# Designing a minibinder against a HicA family toxin

The target is a bacterial type II toxin-antitoxin system HicA family toxin.

Target sequence: MNKKHRRTLAAVFAEPVRSNIAWRDIESMLVAAGAIVEERAGSRVGVLLNGVVAIFHRPHPEKETDKGAVRSVRSFLIAANIVAINENGSIIISEER

Starting binder sequence: DAEEEFRKQVEDEIAWQKKQLRKWAKANGLKGTQTFKAKLEVLPPGSKEYEYYTYELELEIEN

This is the structural model for those sequences.
Amino acid sequence: MNKKHRRTLAAVFAEPVRSNIAWRDIESMLVAAGAIVEERAGSRVGVLLNGVVAIFHRPHPEKETDKGAVRSVRSFLIAANIVAINENGSIIISEER
Amino acid sequence: DAEEEFRKQVEDEIAWQKKQLRKWAKANGLKGTQTFKAKLEVLPPGSKEYEYYTYELELEIEN
């Protein structure tokens, strides 16, 4: 992952939940984390990473990702073991396992 | 009707998820009964809000 991808990852986990993150940037970050991405019908995107699979909705016509979708991306990254939440609420990024 | 079409859409997405997970599991040398985490975001008929589901899929993997 490059510096832009790491900034996107941090933005996804920022508090309070942001609604100004471009989905394009989230998708690029997921691919850089090793995800396989496939288009689905109806503006949906299928994503597989580390044996976790998800269907996300891509924003239309907006470029920015709504707060619900951001929360969903957080949950996905935790389930895929890319991010862990420690006891004090801080995030731990697991690169290159 | 709209409800039946929605149900079929959900079933199709879960079927796609199972297919992708089987492919991934085989490529990674997994065998036997495996459990995978899955997530689905859907917009039900007549709703303006997405619903978010998290569940597990238990699959038998042949090698």

All structures and effects on binding described here are computed predictions, not laboratory measurements.

## Tryptophan in place of Ala38

What happens with tryptophan in place of Ala38, on the binder's first strand? Predicted affinity falls sharply. Alanine only grazes the target's Val53, and with tryptophan the binder cannot be placed reliably on the target. There may be no room for so large a ring, although there are no new contacts to confirm this. The starting design remains the current lead.

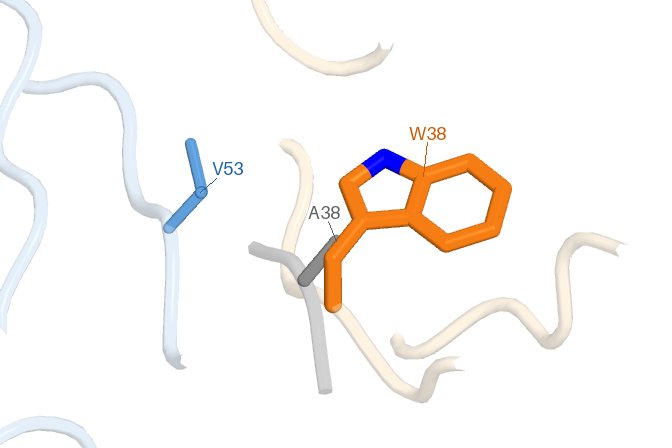
Tryptophan in place of Ala38 near the target's Val53, with the old side chain in gray, the new one in orange and the target in blue. Throughout, dashed lines are the polar contacts of just the one model drawn; the text follows the consensus of the predictions, so the two can differ.

## Proline in place of Glu41

Further along that strand, how does proline in place of Glu41 fare? Predicted binding is weaker, and the variant is set aside. Glu41 makes a backbone hydrogen bond with the target's Ile55, rests against Ile55 and Phe56, and hydrogen bonds to His57 and Ser72. Proline keeps the packing but none of these bonds, and the binder's Tyr52 rearranges its contacts. Proline has no backbone NH to donate, so broken pairing between the binder and target strands is a likely cause.

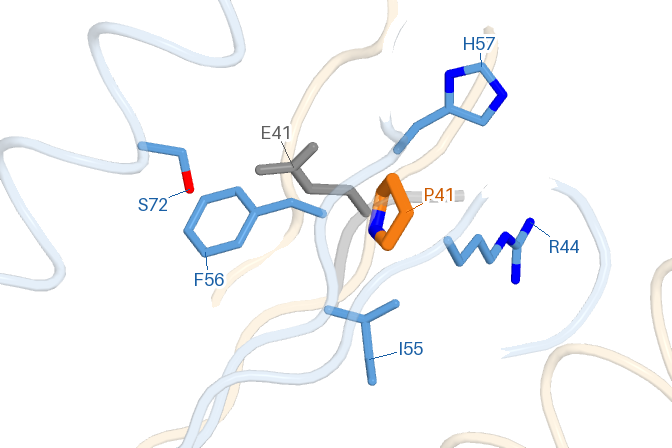
Proline in place of Glu41, with the target's Arg44, Ile55, Phe56, His57 and Ser72.

## Alanine in place of Glu41

And what about alanine in place of Glu41? Predicted affinity rises, making this variant the current lead. Alanine also gives up the hydrogen bonds to the target's His57 and Ser72, but it keeps the backbone bond to Ile55 and still touches Phe56. Among other shifts, the binder's Tyr52 gains a hydrogen bond to the target's Asp66 and a contact with Ala69. Set beside proline, this suggests that the backbone bond matters here and the glutamate side chain is dispensable.

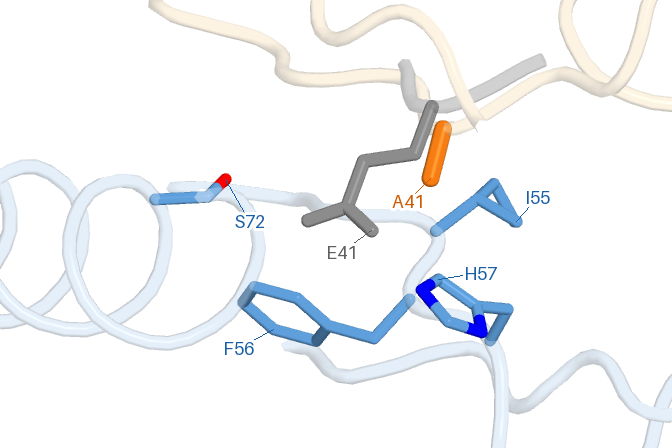
Alanine in place of Glu41, with the target's Ile55, Phe56, His57 and Ser72.

## Aspartate in place of Gln9

On the binder's first helix, what does aspartate in place of Gln9 do? Predicted binding is about the same, so the current lead stands. Glutamine lies against the target's Arg44 and hydrogen bonds to it, whereas the shorter aspartate hardly reaches it. No salt bridge forms, though a looser attraction between the charges may offset the lost contact.

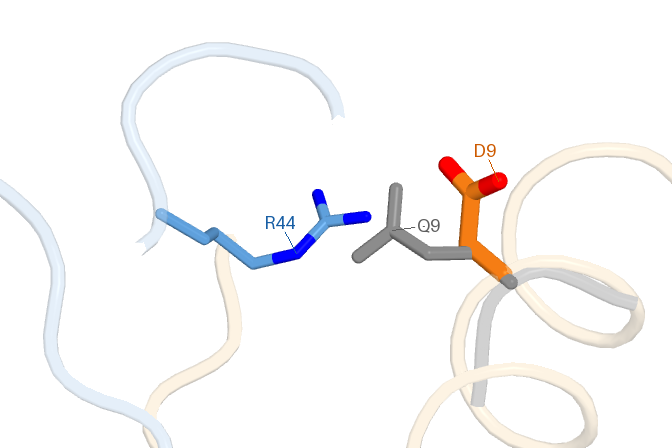
Aspartate in place of Gln9, beside the target's Arg44.

## Methionine in place of Gln9

How does methionine in place of Gln9 compare? It is favored by the calculation and joins Ala41 in the current lead. The hydrogen bond to the target's Arg44 disappears, but the packing remains. Arginine has a hydrocarbon stem as well as a charged tip, and a long, flexible, nonpolar side chain plausibly fits well alongside it.

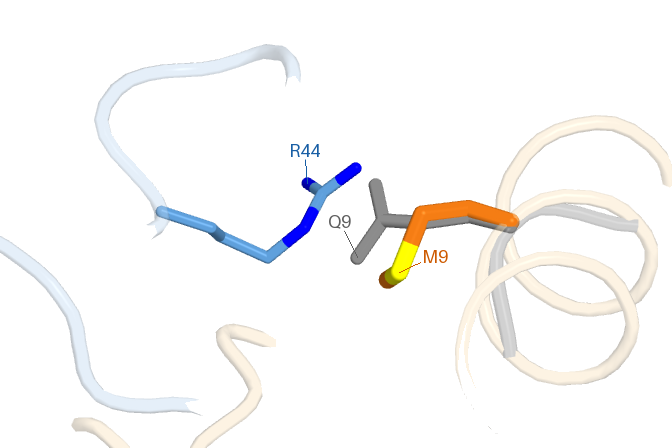
Methionine in place of Gln9, beside the target's Arg44.

## Glutamine in place of Tyr50

In a binder loop, what follows from glutamine in place of Tyr50? Predicted affinity falls, and tyrosine stays. Both side chains touch the target's His57. Meanwhile the binder's Ala41 gains a backbone hydrogen bond to that histidine and loses contact with the target's Phe56. These small exchanges do not clearly explain the loss.

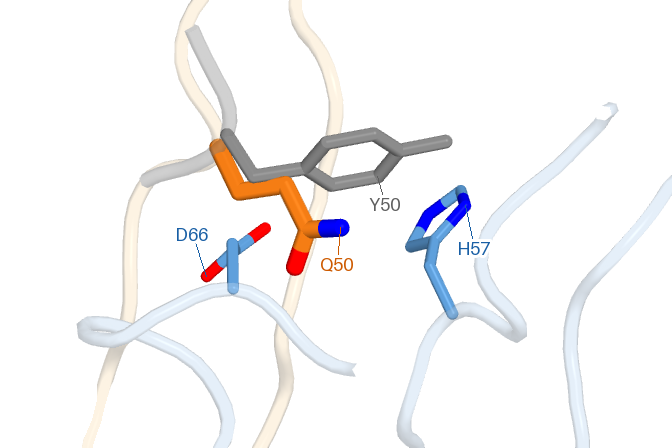
Glutamine in place of Tyr50, with the target's His57 and Asp66.

## Aspartate in place of Trp16

Back on the first helix, what is the effect of aspartate in place of Trp16? Predicted binding is far weaker, and the substitution is dropped. Tryptophan spreads across the target's Glu38, Arg40, Gly46, Val53 and Ile55, and hydrogen bonds to Glu38. With aspartate, no dependable complex emerges. A small charged group probably cannot cover this broad, partly nonpolar patch of sheet.

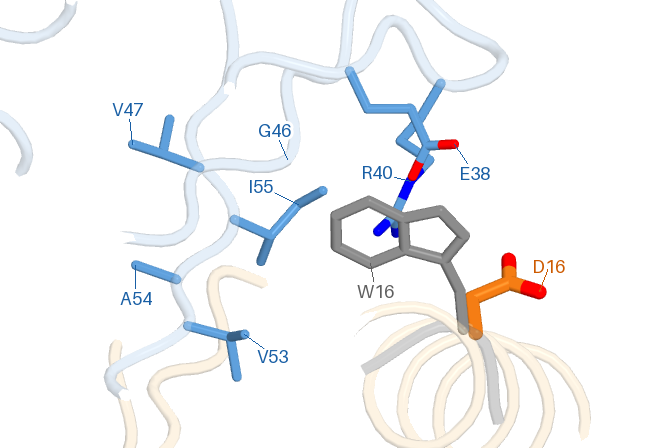
Aspartate in place of Trp16, with target residues including Glu38, Arg40, Gly46, Val53 and Ile55.

## Methionine in place of Phe36

Does methionine in place of Phe36, on the binder's first strand, change anything? Predicted affinity holds roughly steady, and the current lead keeps phenylalanine. The ring only brushes the target's Gly51. Methionine sits more closely against it, and the binder's Leu21 picks up a contact with the target's Val52. Extra contacts, then, need not bring a predicted gain.

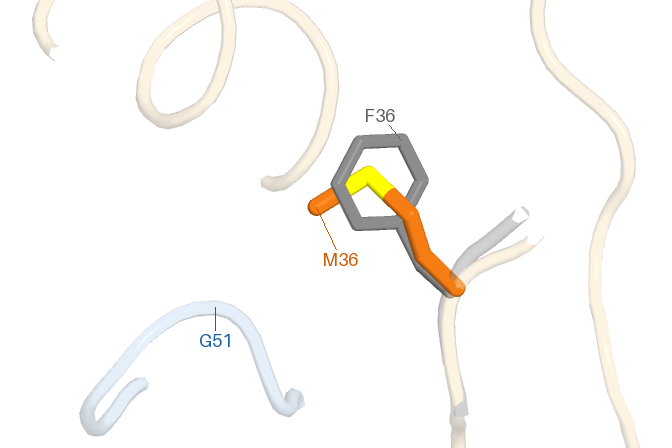
Methionine in place of Phe36, near the target's Gly51.

## Lysine in place of Glu13

What should we expect from lysine in place of Glu13, on the first helix? The calculation strongly disfavors it, so glutamate stays. Glu13 forms salt bridges with the target's Arg40 and Arg44 and leans on Arg44 and Ile55. Lysine keeps the packing but brings a positive charge close to Arg44, which also loses its contact with the binder's Met9. Attraction has most likely turned into repulsion.

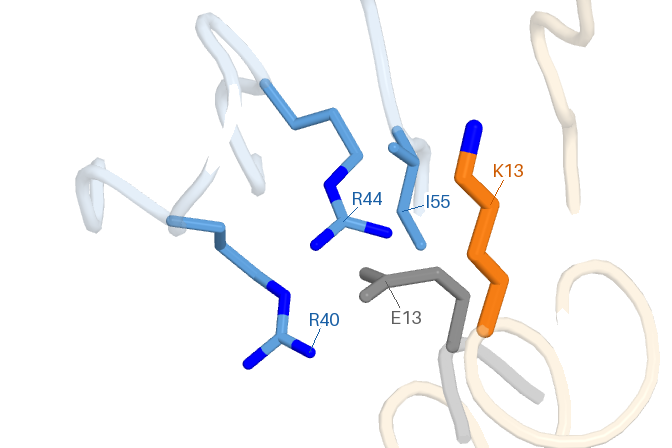
Lysine in place of Glu13, with the target's Arg40, Arg44 and Ile55.

## Alanine in place of Glu13

Where does alanine in place of Glu13 land? Predicted binding is weaker than for the current lead, which is retained. Alanine makes no salt bridges and only skims the target's Arg40 and Ile55. The loss is milder than with lysine, which suggests separate costs: one for removing the acidic side chain, and another for putting a like charge beside the arginines.

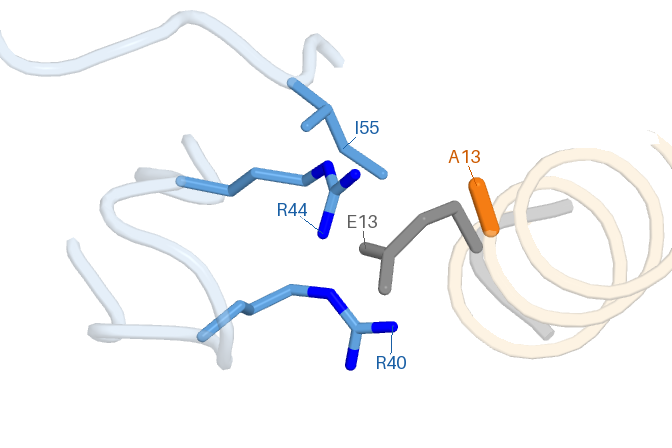
Alanine in place of Glu13, with the target's Arg40, Arg44 and Ile55.

## Arginine in place of Trp16

How does the binder respond to arginine in place of Trp16? Predicted affinity falls steeply, leaving the current lead unchanged. The ring's broad packing and its hydrogen bond to the target's Glu38 are gone, and the new positive charge lies near the target's Arg40. Contacts gained elsewhere, including a hydrogen bond from the binder's Gln20 to that same Arg40, do not compensate. Lost coverage and repulsion probably both contribute.

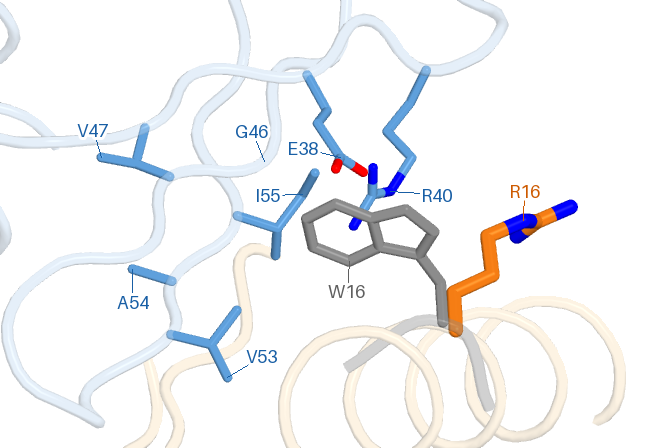
Arginine in place of Trp16, with target residues including Glu38, Arg40, Val53 and Ile55.

## Methionine in place of Lys39

On the first strand, what comes of methionine in place of Lys39? This variant is heavily disfavored by the calculation and is not carried forward. Lys39 pairs through its backbone with the target's Val53 and Ile55, touches Ala54, Ser72 and Phe76, and hydrogen bonds to Ser75. Methionine leaves the binder without a trustworthy position on the target. The side chains are similar in length, and the contacts do not explain so large a drop.

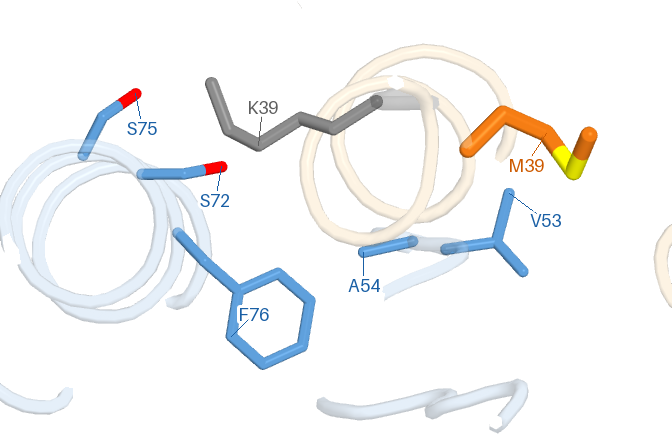
Methionine in place of Lys39, laid onto the earlier design's pose, with the target's Val53, Ala54, Ser72, Ser75 and Phe76.

## Methionine in place of Gln17

What about methionine in place of Gln17, on the first helix? Predicted binding weakens, so glutamine is kept. Either side chain rests on the target's Val53 and Ile55, and the only new contact is between the binder's Lys39 and the target's Ser75. The contacts offer no clear reason, but nonpolar neighbors evidently do not guarantee that a nonpolar substitution will help.

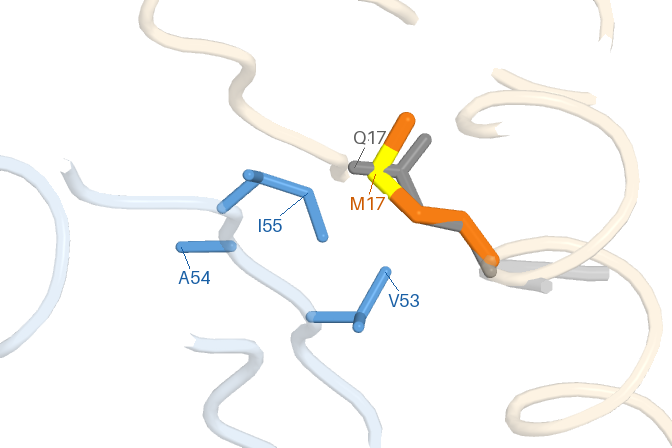
Methionine in place of Gln17, with the target's Val53, Ala54 and Ile55.

## Serine in place of Trp16

What does the calculation make of serine in place of Trp16? Predicted affinity falls a long way, and tryptophan stays. The ring that spans the target's sheet from Glu38 to Ile55 is missing, and no reliable binding arrangement is found. Acidic, basic and now small neutral replacements all fare badly, which points to loss of the large aromatic surface as the shared cause.

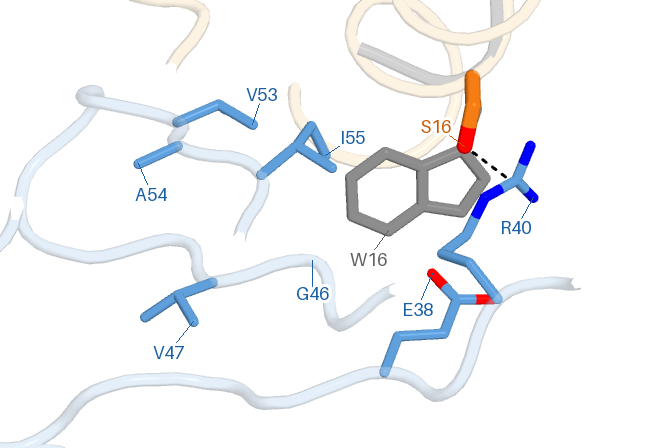
Serine in place of Trp16, with target residues including Glu38, Arg40, Gly46, Val53 and Ile55.

## Phenylalanine in place of Lys39

How does phenylalanine in place of Lys39 turn out? Predicted binding is stronger, and this variant becomes the current lead. The backbone bonds to the target's Val53 and Ile55 persist, as do the contacts with Ala54 and Phe76. The ring gives up the Ser72 contact and the hydrogen bond to Ser75, but nestles against Val52, Ser75 and Ala79.

It appears to fill a largely nonpolar hollow between the target's strand and helix. Lysine's charge is therefore not required, yet the methionine result shows that being nonpolar is not enough. The ring's shape and rigidity may make the difference.

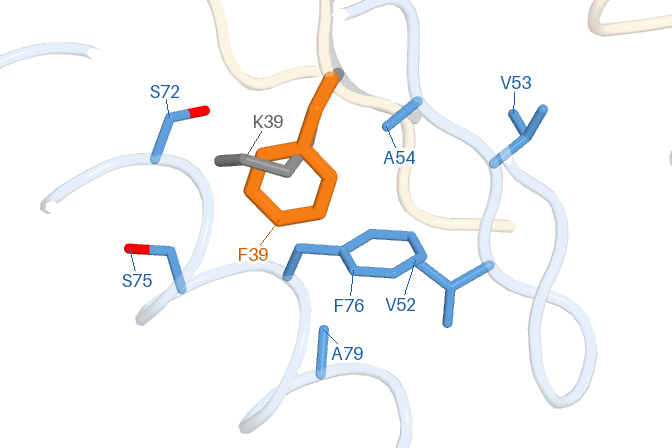
Phenylalanine in place of Lys39, with target residues including Val52, Ala54, Ser75, Phe76 and Ala79.

## Proline in place of Tyr50

Returning to the loop, what happens with proline in place of Tyr50? Predicted affinity is essentially unchanged, and the current lead keeps tyrosine. Proline has no consistent contact with the target, but the binder's Leu43 now touches the target's His57, perhaps standing in for the lost ring. The earlier drop with glutamine is thus hard to blame on removal of the ring alone.

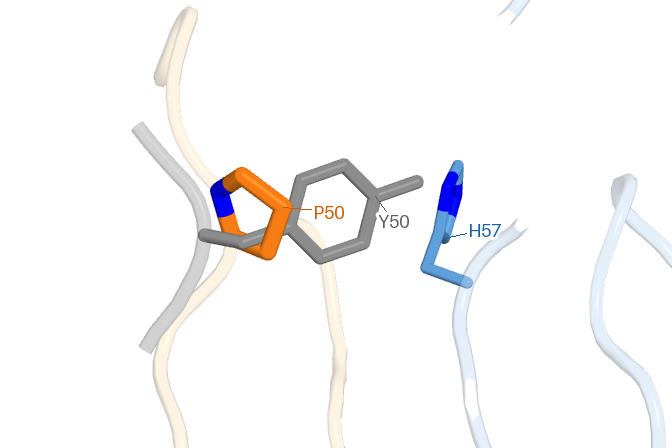
Proline in place of Tyr50, with the target's His57.

## The design with Met9, Phe39 and Ala41

The best design overall has methionine in place of Gln9, phenylalanine in place of Lys39 and alanine in place of Glu41. Its predicted binding is far stronger than that of the starting design, and its interface is modelled with confidence.

Final binder sequence: DAEEEFRKMVEDEIAWQKKQLRKWAKANGLKGTQTFKAFLAVLPPGSKEYEYYTYELELEIEN

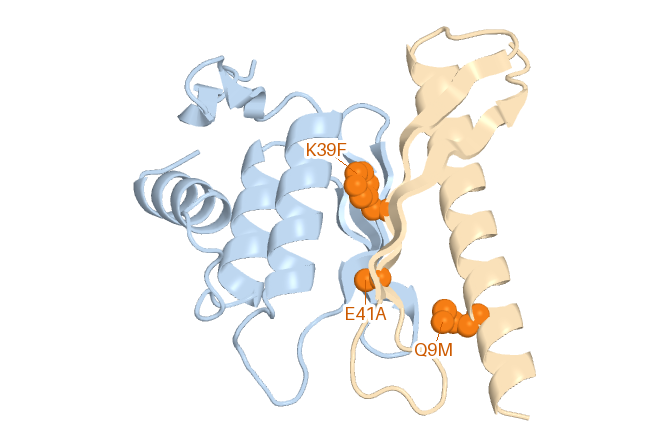
The whole final complex, with the target in pale blue, the binder in pale orange and the substituted side chains Met9, Phe39 and Ala41 as orange spheres.

## What does this target want from a binder?

The predictions favor a binder strand that pairs with the target's Val53 and Ile55 through the backbone of binder positions 37, 39 and 41. Of the side chains tried, aromatic phenylalanine does best at 39, reaching toward the target's Phe76 and Ala79, and small alanine does best at 41, where it preserves the backbone bond.

On the binder's helix, they favor tryptophan at 16 to cover the target's sheet, acidic glutamate at 13 to meet the target's Arg40 and Arg44, and nonpolar methionine at 9 to lie along that same Arg44. Binder positions 36 and 50 allow some latitude, accepting methionine and proline respectively with little predicted change.

The calculation most strongly disfavors small or charged residues at binder position 16, a positive charge at 13, bulky tryptophan at 38 and methionine at 39. Less severely, it disfavors proline at 41, alanine at 13, methionine at 17 and glutamine at 50.